# A nanobody against a bacterial non-heme iron oxygenase ferredoxin subunit

Target sequence: MANFVKVATHGELKPGEGKSLLVENVPIALFYVGDKYYAIEDTCCHRGGPLGEGSVDGLSVACPWHGWEFDLVTGECRTNPGARQRTYEVKVEGNDILVGLE

Starting nanobody, numbered sequentially along the chain: DVQLVESGGGSVQAGGSLRLSCAASGRILDKYISAWFRQAPGKEREFVVAILQSRGLTSYADSVKGRFTISVDNAKDTVYLQMNSLKPEDTAVYYCAARGLYGPGIRSWQYWGLGTQVTVSS

Computed backbone of the complex, before any changes:
Amino acid sequence: MANFVKVATHGELKPGEGKSLLVENVPIALFYVGDKYYAIEDTCCHRGGPLGEGSVDGLSVACPWHGWEFDLVTGECRTNPGARQRTYEVKVEGNDILVGLE
Amino acid sequence: DVQLVESGGGSVQAGGSLRLSCAASGRILDKYISAWFRQAPGKEREFVVAILQSRGLTSYADSVKGRFTISVDNAKDTVYLQMNSLKPEDTAVYYCAARGLYGPGIRSWQYWGLGTQVTVSS
Repeated sequence: MANFVKVATHGELKPGEGKSLLVENVPIALFYVGDKYYAIEDTCCHRGGPLGEGSVDGLSVACPWHGWEFDLVTGECRTNPGARQRTYEVKVEGNDILVGLE
Repeated sequence: DVQLVESGGGSVQAGGSLRLSCAASGRILDKYISAWFRQAPGKEREFVVAILQSRGLTSYADSVKGRFTISVDNAKDTVYLQMNSLKPEDTAVYYCAARGLYGPGIRSWQYWGLGTQVTVSS
């Protein structure tokens, strides 16, 4: 069961925007796309680049360091099949954006 | 191995300020998430603040937000905690902690200091 923690307030991200956050000791990349929020591990599995600062295109983000592309829904890497970024469940409660941590 | 040694604890009146230091050995702190925890007598250890300096990210417990500030001096391998507007309920042993970015699990901390006492009198 995930333990949900508030990470942001609705309105802090513009549509199509992502942001790197530190939630306790977990670097998380939060994205707002298509009126939904997505959360993935911020540390790119390739070389550790900050995915929340990456370029967003639809439901995909490209790491700013070496351009590895990840699906925001599944965490799957398009650039290197078999690589996967950890994803986190997101809840919206009123104006609060919450992320489920283990 | 990273070794963490806290200093700067002491006694202060309510409303006062203290600055804690955490000296790290053998590692560059910008590769780690660094944090402060505290434990008052008879209570569980609680999270105070964390920093990932290389990405400019911080996370503060609500009880200290606006009063405490964490920072890192990479040249000295030292983490600081500036504590302003101190209250009696801030009285605790303060611990420095660190973990690597690819550490064993969420909410796991690999390295801990031995702690430094902070006492705030009314």

Every structure and outcome here came from prediction, and nothing was measured.

## Around the target's N25

We began with W109M, in the binder's CDR3, where the tryptophan rested against the target's N25. Computed binding went up, and this design became the parent, the best so far and the basis for further edits. M109 still touched N25, binder A50 joined it, and binder S108 lost its backbone hydrogen bond there. A slimmer, flexible side chain may have let the surroundings settle.

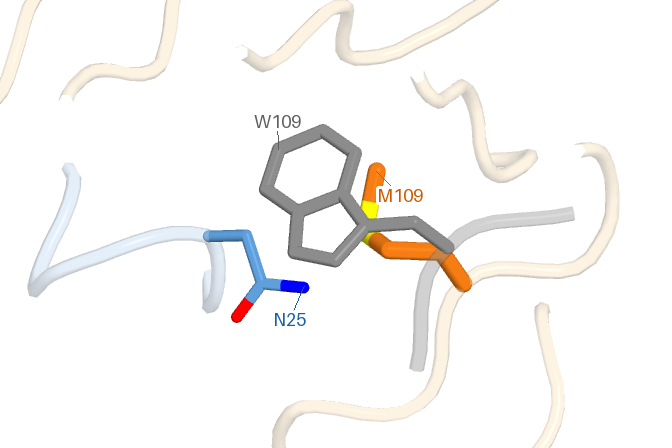
W109M beside target N25, with the old side chain gray, the new one orange and target residues blue. Throughout, dashed lines are the polar contacts of just the one model drawn; the text counts only contacts that most of the models share.

Next came K31E+Y102L. K31, in CDR1, had no steady partner, while Y102, in CDR3, lay against target T43 and G48 and hydrogen-bonded to the G48 backbone. Computed binding was essentially unchanged, so the parent stayed. E31 remained free, L102 leaned on target R47, and binder R55 lost its salt bridge to D42. The tyrosine appeared dispensable.

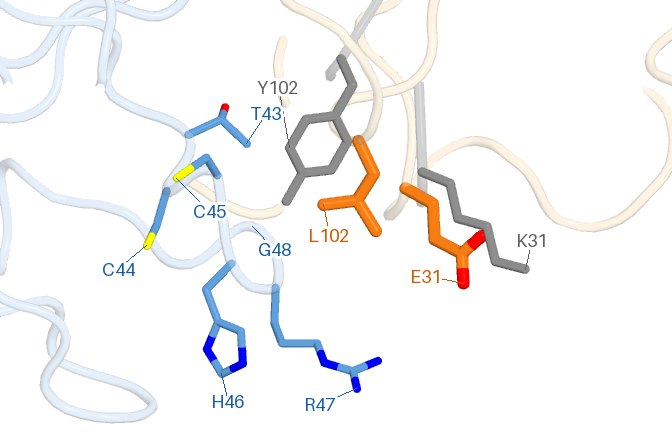
K31E+Y102L with target residues T43 through G48.

Step 3, A50H+R99L+M109I, converged on the target's N25: A50 of CDR2 and M109 touched it, and R99 of CDR3 hydrogen-bonded to its backbone. The calculation strongly disfavored the variant and could not place it reliably. Crowding or the missing hydrogen bond could have been responsible.

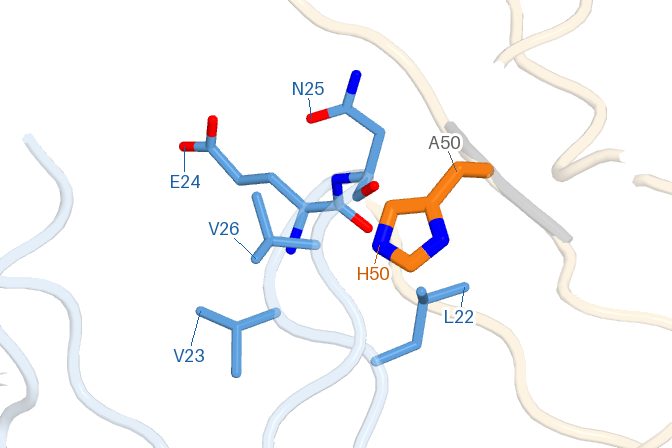
A50H laid onto the parent's pose, near target L22 through V26.

A50M+L57G changed the alanine beside N25 and a CDR2 leucine covering target S20, L21 and L22. Computed binding fell sharply, and no dependable complex emerged. Methionine may have been too large, while glycine left no side chain to cover the hydrophobic strand.

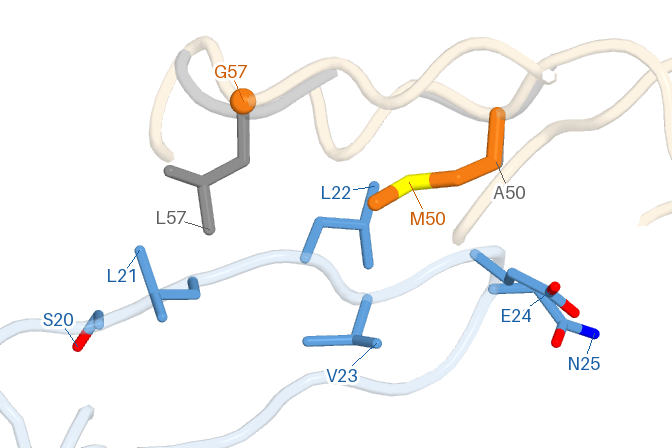
A50M+L57G laid onto the parent's pose, along target S20 through N25.

Then R99T, alone, replaced the arginine that bonded to the target's N25 backbone. The predicted effect was strongly negative, with the binding mode left uncertain. This time the loss belonged to one position: threonine was presumably too short to reach that backbone.

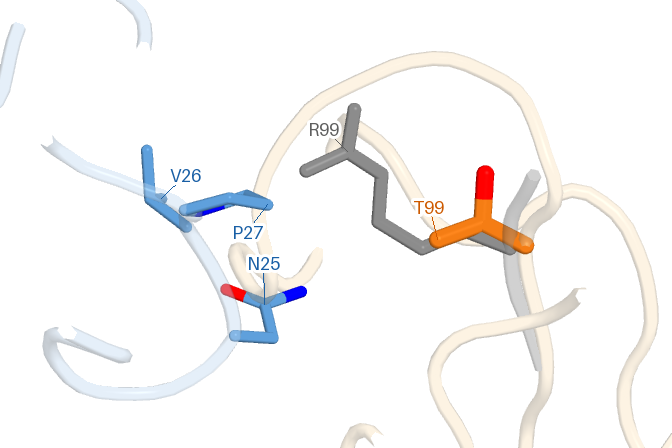
R99T laid onto the parent's pose, near target N25, V26 and P27.

## Across the binder's loops

In step 6, S54A+I106S, the CDR2 serine had no lasting contact, and the CDR3 isoleucine sat against the target's V26, R86, Y88 and L101. Computed binding rose, and both edits were carried forward. A54 stayed free and S106 only grazed the target, but binder L52 now met P27 and binder R55 hydrogen-bonded to T43. Shedding bulk may have let the binder seat better elsewhere.

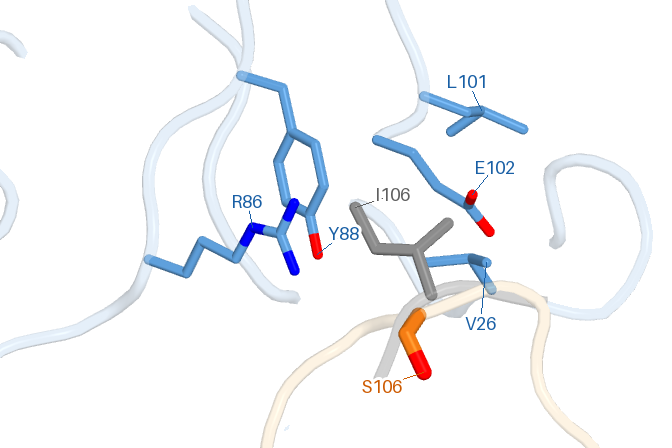
I106S among target V26, R86, Y88, L101 and E102.

I33P+L57M+M109A altered a residue in each CDR: I33 touched target N25 and P27, L57 covered S20 through L22, and M109 touched N25. The predicted effect was negative. The binder adopted a different pose, with P33 on target T43, G48 and W65, M57 brushing C45 and H46, and A109 at P50 and E53. The original side chains had probably helped hold its orientation.

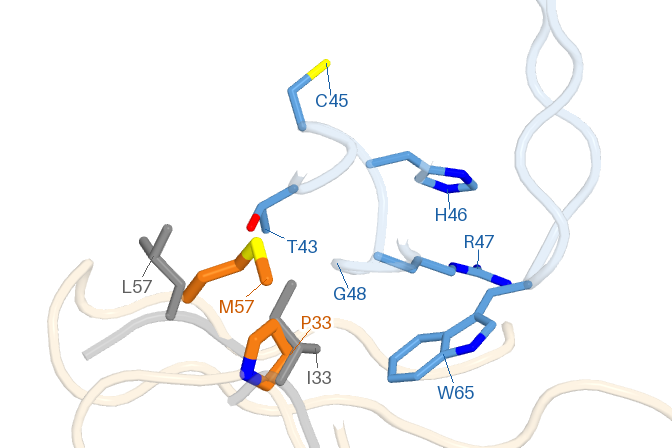
I33P+L57M near target T43, C45 through G48 and W65, with the old binder laid onto the new pose.

A50K+L52F+L101W enlarged binder residues that touched target N25, P27 and T43, respectively. Computed binding dropped steeply, leaving no trustworthy pose. There may not have been room for all that bulk.

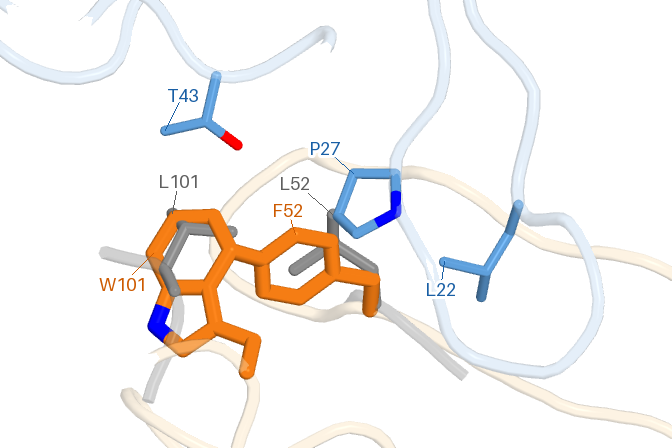
L52F+L101W near target L22, P27 and T43.

Step 9 was S59K+Y102A+S106F. S59, in CDR2, touched target L22 and E24 and bonded to the E24 backbone; Y102 bonded to the R47 and G48 backbone; S106 made only glancing contacts. The combination was heavily disfavored by the calculation, and its placement was unresolved. Lysine might have seemed a partner for E24, but the serine's bond was to the backbone, at close quarters. Any of these edits could have contributed.

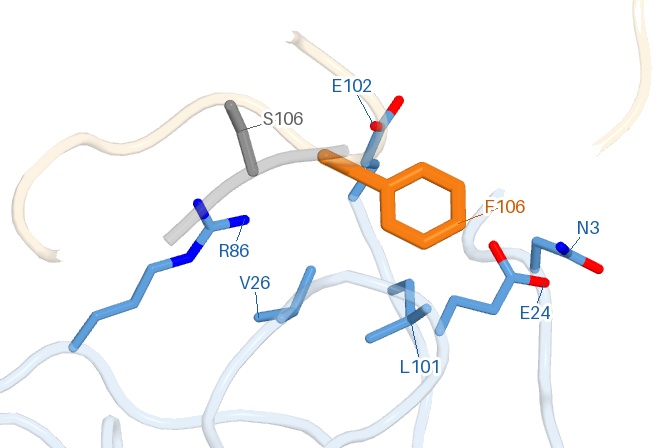
S106F laid onto the parent's pose, near target V26, R86, L101 and E102.

## The CDR3 tip and binder position 55

Y102L+G103E+P104R rewrote the tip of CDR3. Y102 held the target's R47 and G48 backbone, G103 skimmed E41, and P104 skimmed E41 and R86. The predicted effect was positive, giving us a new parent. R104 formed a salt bridge with E41 and lay against C45, while L102 made light contact, E103 had no steady partner, and binder R55 let go of D42 and T43. The new charge pair was the likeliest benefit, though it did not arrive alone.

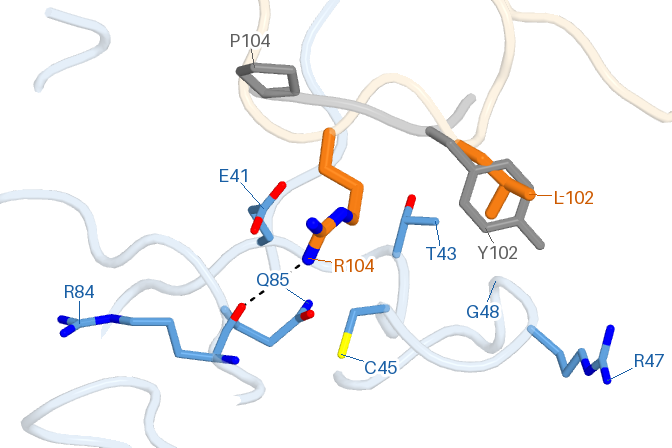
Y102L+P104R near target E41, T43, C45, R47 and G48.

R55M followed, at a CDR2 arginine that now bonded to the target's G48 backbone and touched P50 and W65. The predicted effect was neutral, and the parent stood. M55 kept only the P50 contact. With no salt bridge at stake in this parent, a long nonpolar chain apparently sufficed.

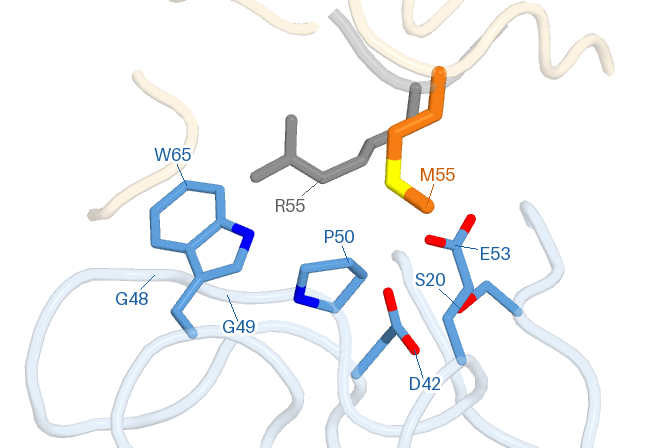
R55M near target G48, P50 and W65.

Step 12 combined L101Q+R104D+G105E. Binder L101 touched target T43, R104 paired with E41, and the G105 backbone bonded to E41 and R86. Computed binding went down. Q101 kept T43 and binder R55 regained D42, but neither D104 nor E105 held a steady contact. Their negative charges were plausibly repelled by E41.

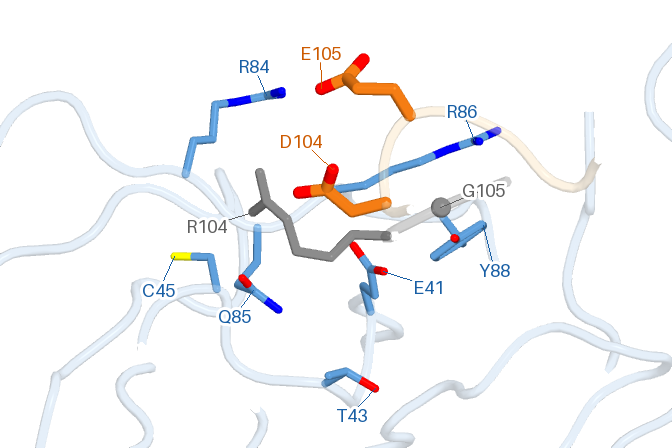
R104D+G105E near target E41, T43, C45 and R86.

## The target's E24 and E41

In A50G+S59P+R107L, A50 had touched target N25, and S59 had bonded to the E24 backbone. R107, in CDR3, had formed a salt bridge with E24, a backbone bond to N25, and contacts with the target's V26 and L101. The predicted effect was strongly negative. The pose shifted, G50 slipped off N25, and P59 kept only L22. L107 preserved everything except the salt bridge. Losing the polar hold on E24 probably mattered.

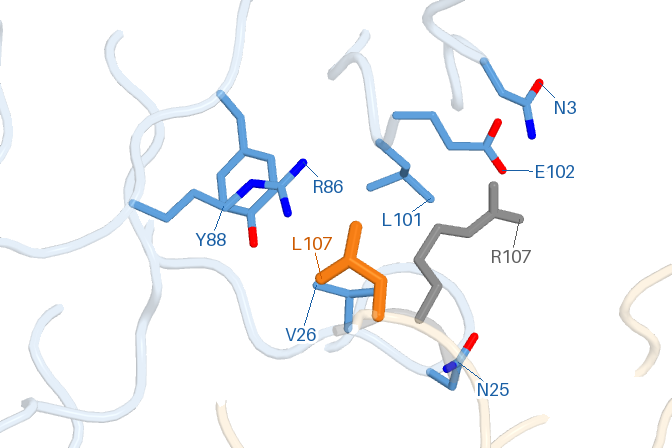
R107L near target N25, V26, L101 and E102.

S59D+L101V+R107Q revisited that serine and arginine at target E24, along with the binder leucine on T43. Computed binding plunged, and no reliable arrangement was found. Adding an acid beside E24 while removing its positive partner offered a plausible explanation.

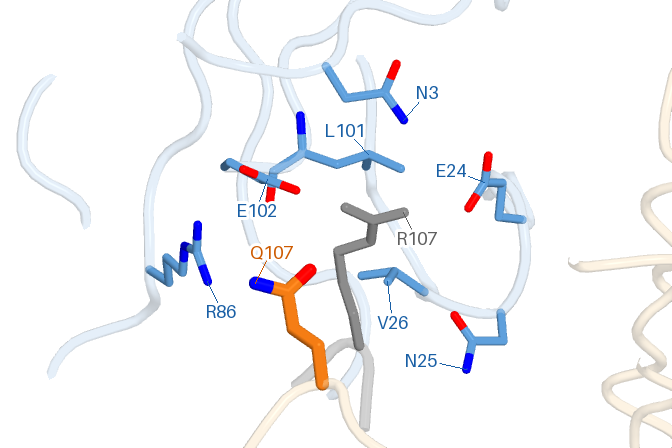
R107Q laid onto the parent's pose, near target E24, N25, V26 and E102.

Step 15 tested R104D by itself, at the arginine touching target C45 and paired with E41. It was strongly disfavored by the calculation, which settled on no convincing pose. This supported the value of a positive charge facing E41. The contacts did not explain why the same edit had cost less in step 12.

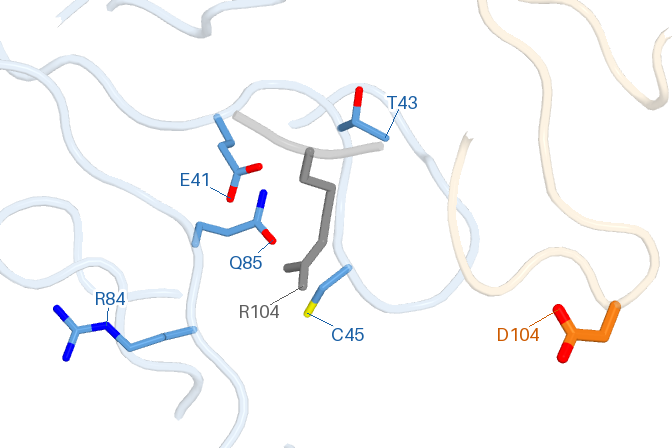
R104D laid onto the parent's pose, near target E41, T43 and C45.

## CDR2 and the sides of CDR3

G100D+L101R+S108E introduced charges into CDR3, where G100 and S108 had no steady contacts and L101 rested on target T43. Computed binding went up, and the parent took on all these edits. D100 and E108 stayed unpaired, and R101 only brushed T43. Binder R55, however, left G48, hydrogen-bonded to S20 and formed a salt bridge with D42, while binder L57 lost S20. The benefit seemed indirect and could not be assigned to one edit.

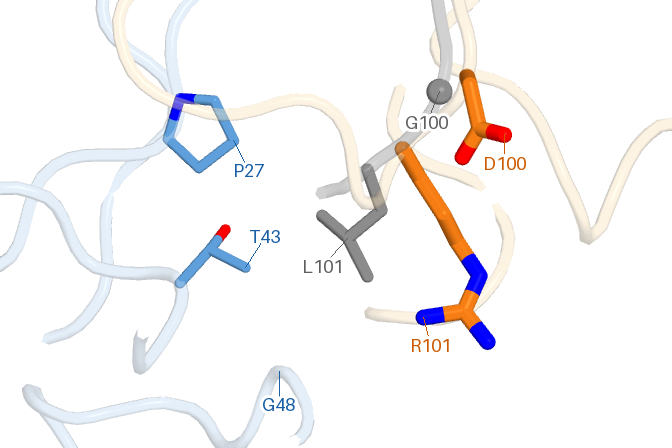
G100D+L101R near target P27, T43 and G48.

We then came to R55G+M109L. R55 now bonded to target S20, paired with D42 and E53, and touched P50; M109 still sat on N25. The predicted effect was negative. L109 kept N25, but G55 lost its hold, and new contacts from binder L52 and R101 did not compensate. Unlike the earlier methionine, glycine could not reach P50, and this parent also had salt bridges to lose.

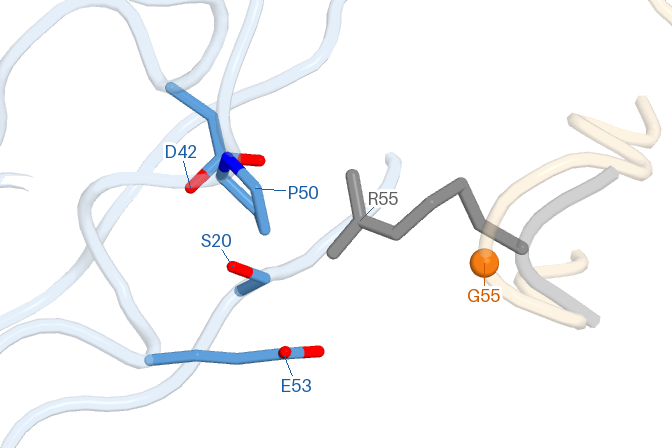
R55G near target S20, D42, P50 and E53.

In L57I+R99F+G105S, L57 had covered target L21 and L22, R99 had bonded to the N25 backbone, and G105 had used its own backbone to bond to E41. Computed binding went far down. I57 kept only L22, F99 touched N25 without the hydrogen bond, and S105 had no steady contact. Binder R104 also lost E41, and R107 lost its N25 bond, suggesting a wider disturbance of CDR3.

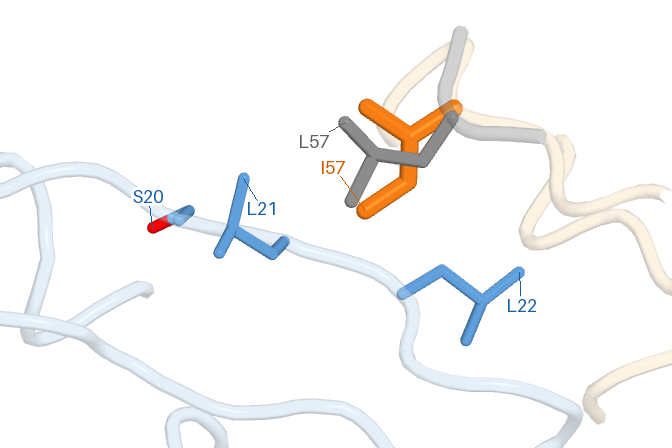
L57I along target S20, L21 and L22.

## What the target wants

The best design was the one from step 16, carrying S54A+G100D+L101R+Y102L+G103E+P104R+I106S+S108E+W109M. Its predicted binding was far better than the starting design's, and its interface was modelled with confidence.

Final sequence: DVQLVESGGGSVQAGGSLRLSCAASGRILDKYISAWFRQAPGKEREFVVAILQARGLTSYADSVKGRFTISVDNAKDTVYLQMNSLKPEDTAVYYCAARDRLERGSREMQYWGLGTQVTVSS

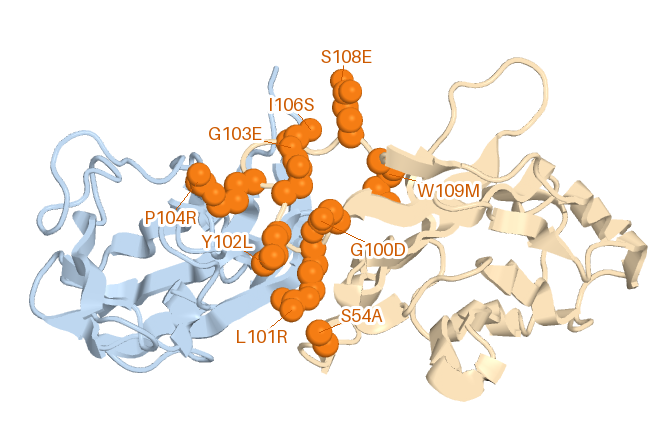
The final complex, with the target pale blue, the binder pale orange and side chains that differ from the start as orange spheres.

The predictions favored long, positive binder side chains facing the target's acids: R104 at E41, R107 at E24 and E102, and, less strictly, R55 at D42 and E53. They also favored hydrogen bonds involving backbone, from R99 and R107 to target N25, S59 to L22 and E24, and G105 to E41. Nonpolar binder residues completed the fit, with I33, a small A50 and a flexible M109 around N25, F47 against E24, and L57 over L21 and L22.

The clearest things to avoid, each tested alone, were shortening R99 to threonine and putting an acid at binder position 104. Changes to A50, L57, S59, G105 and R107 were also disfavored, though only ever in combination. Binder positions 102 and 106, by contrast, did not need their original bulky side chains.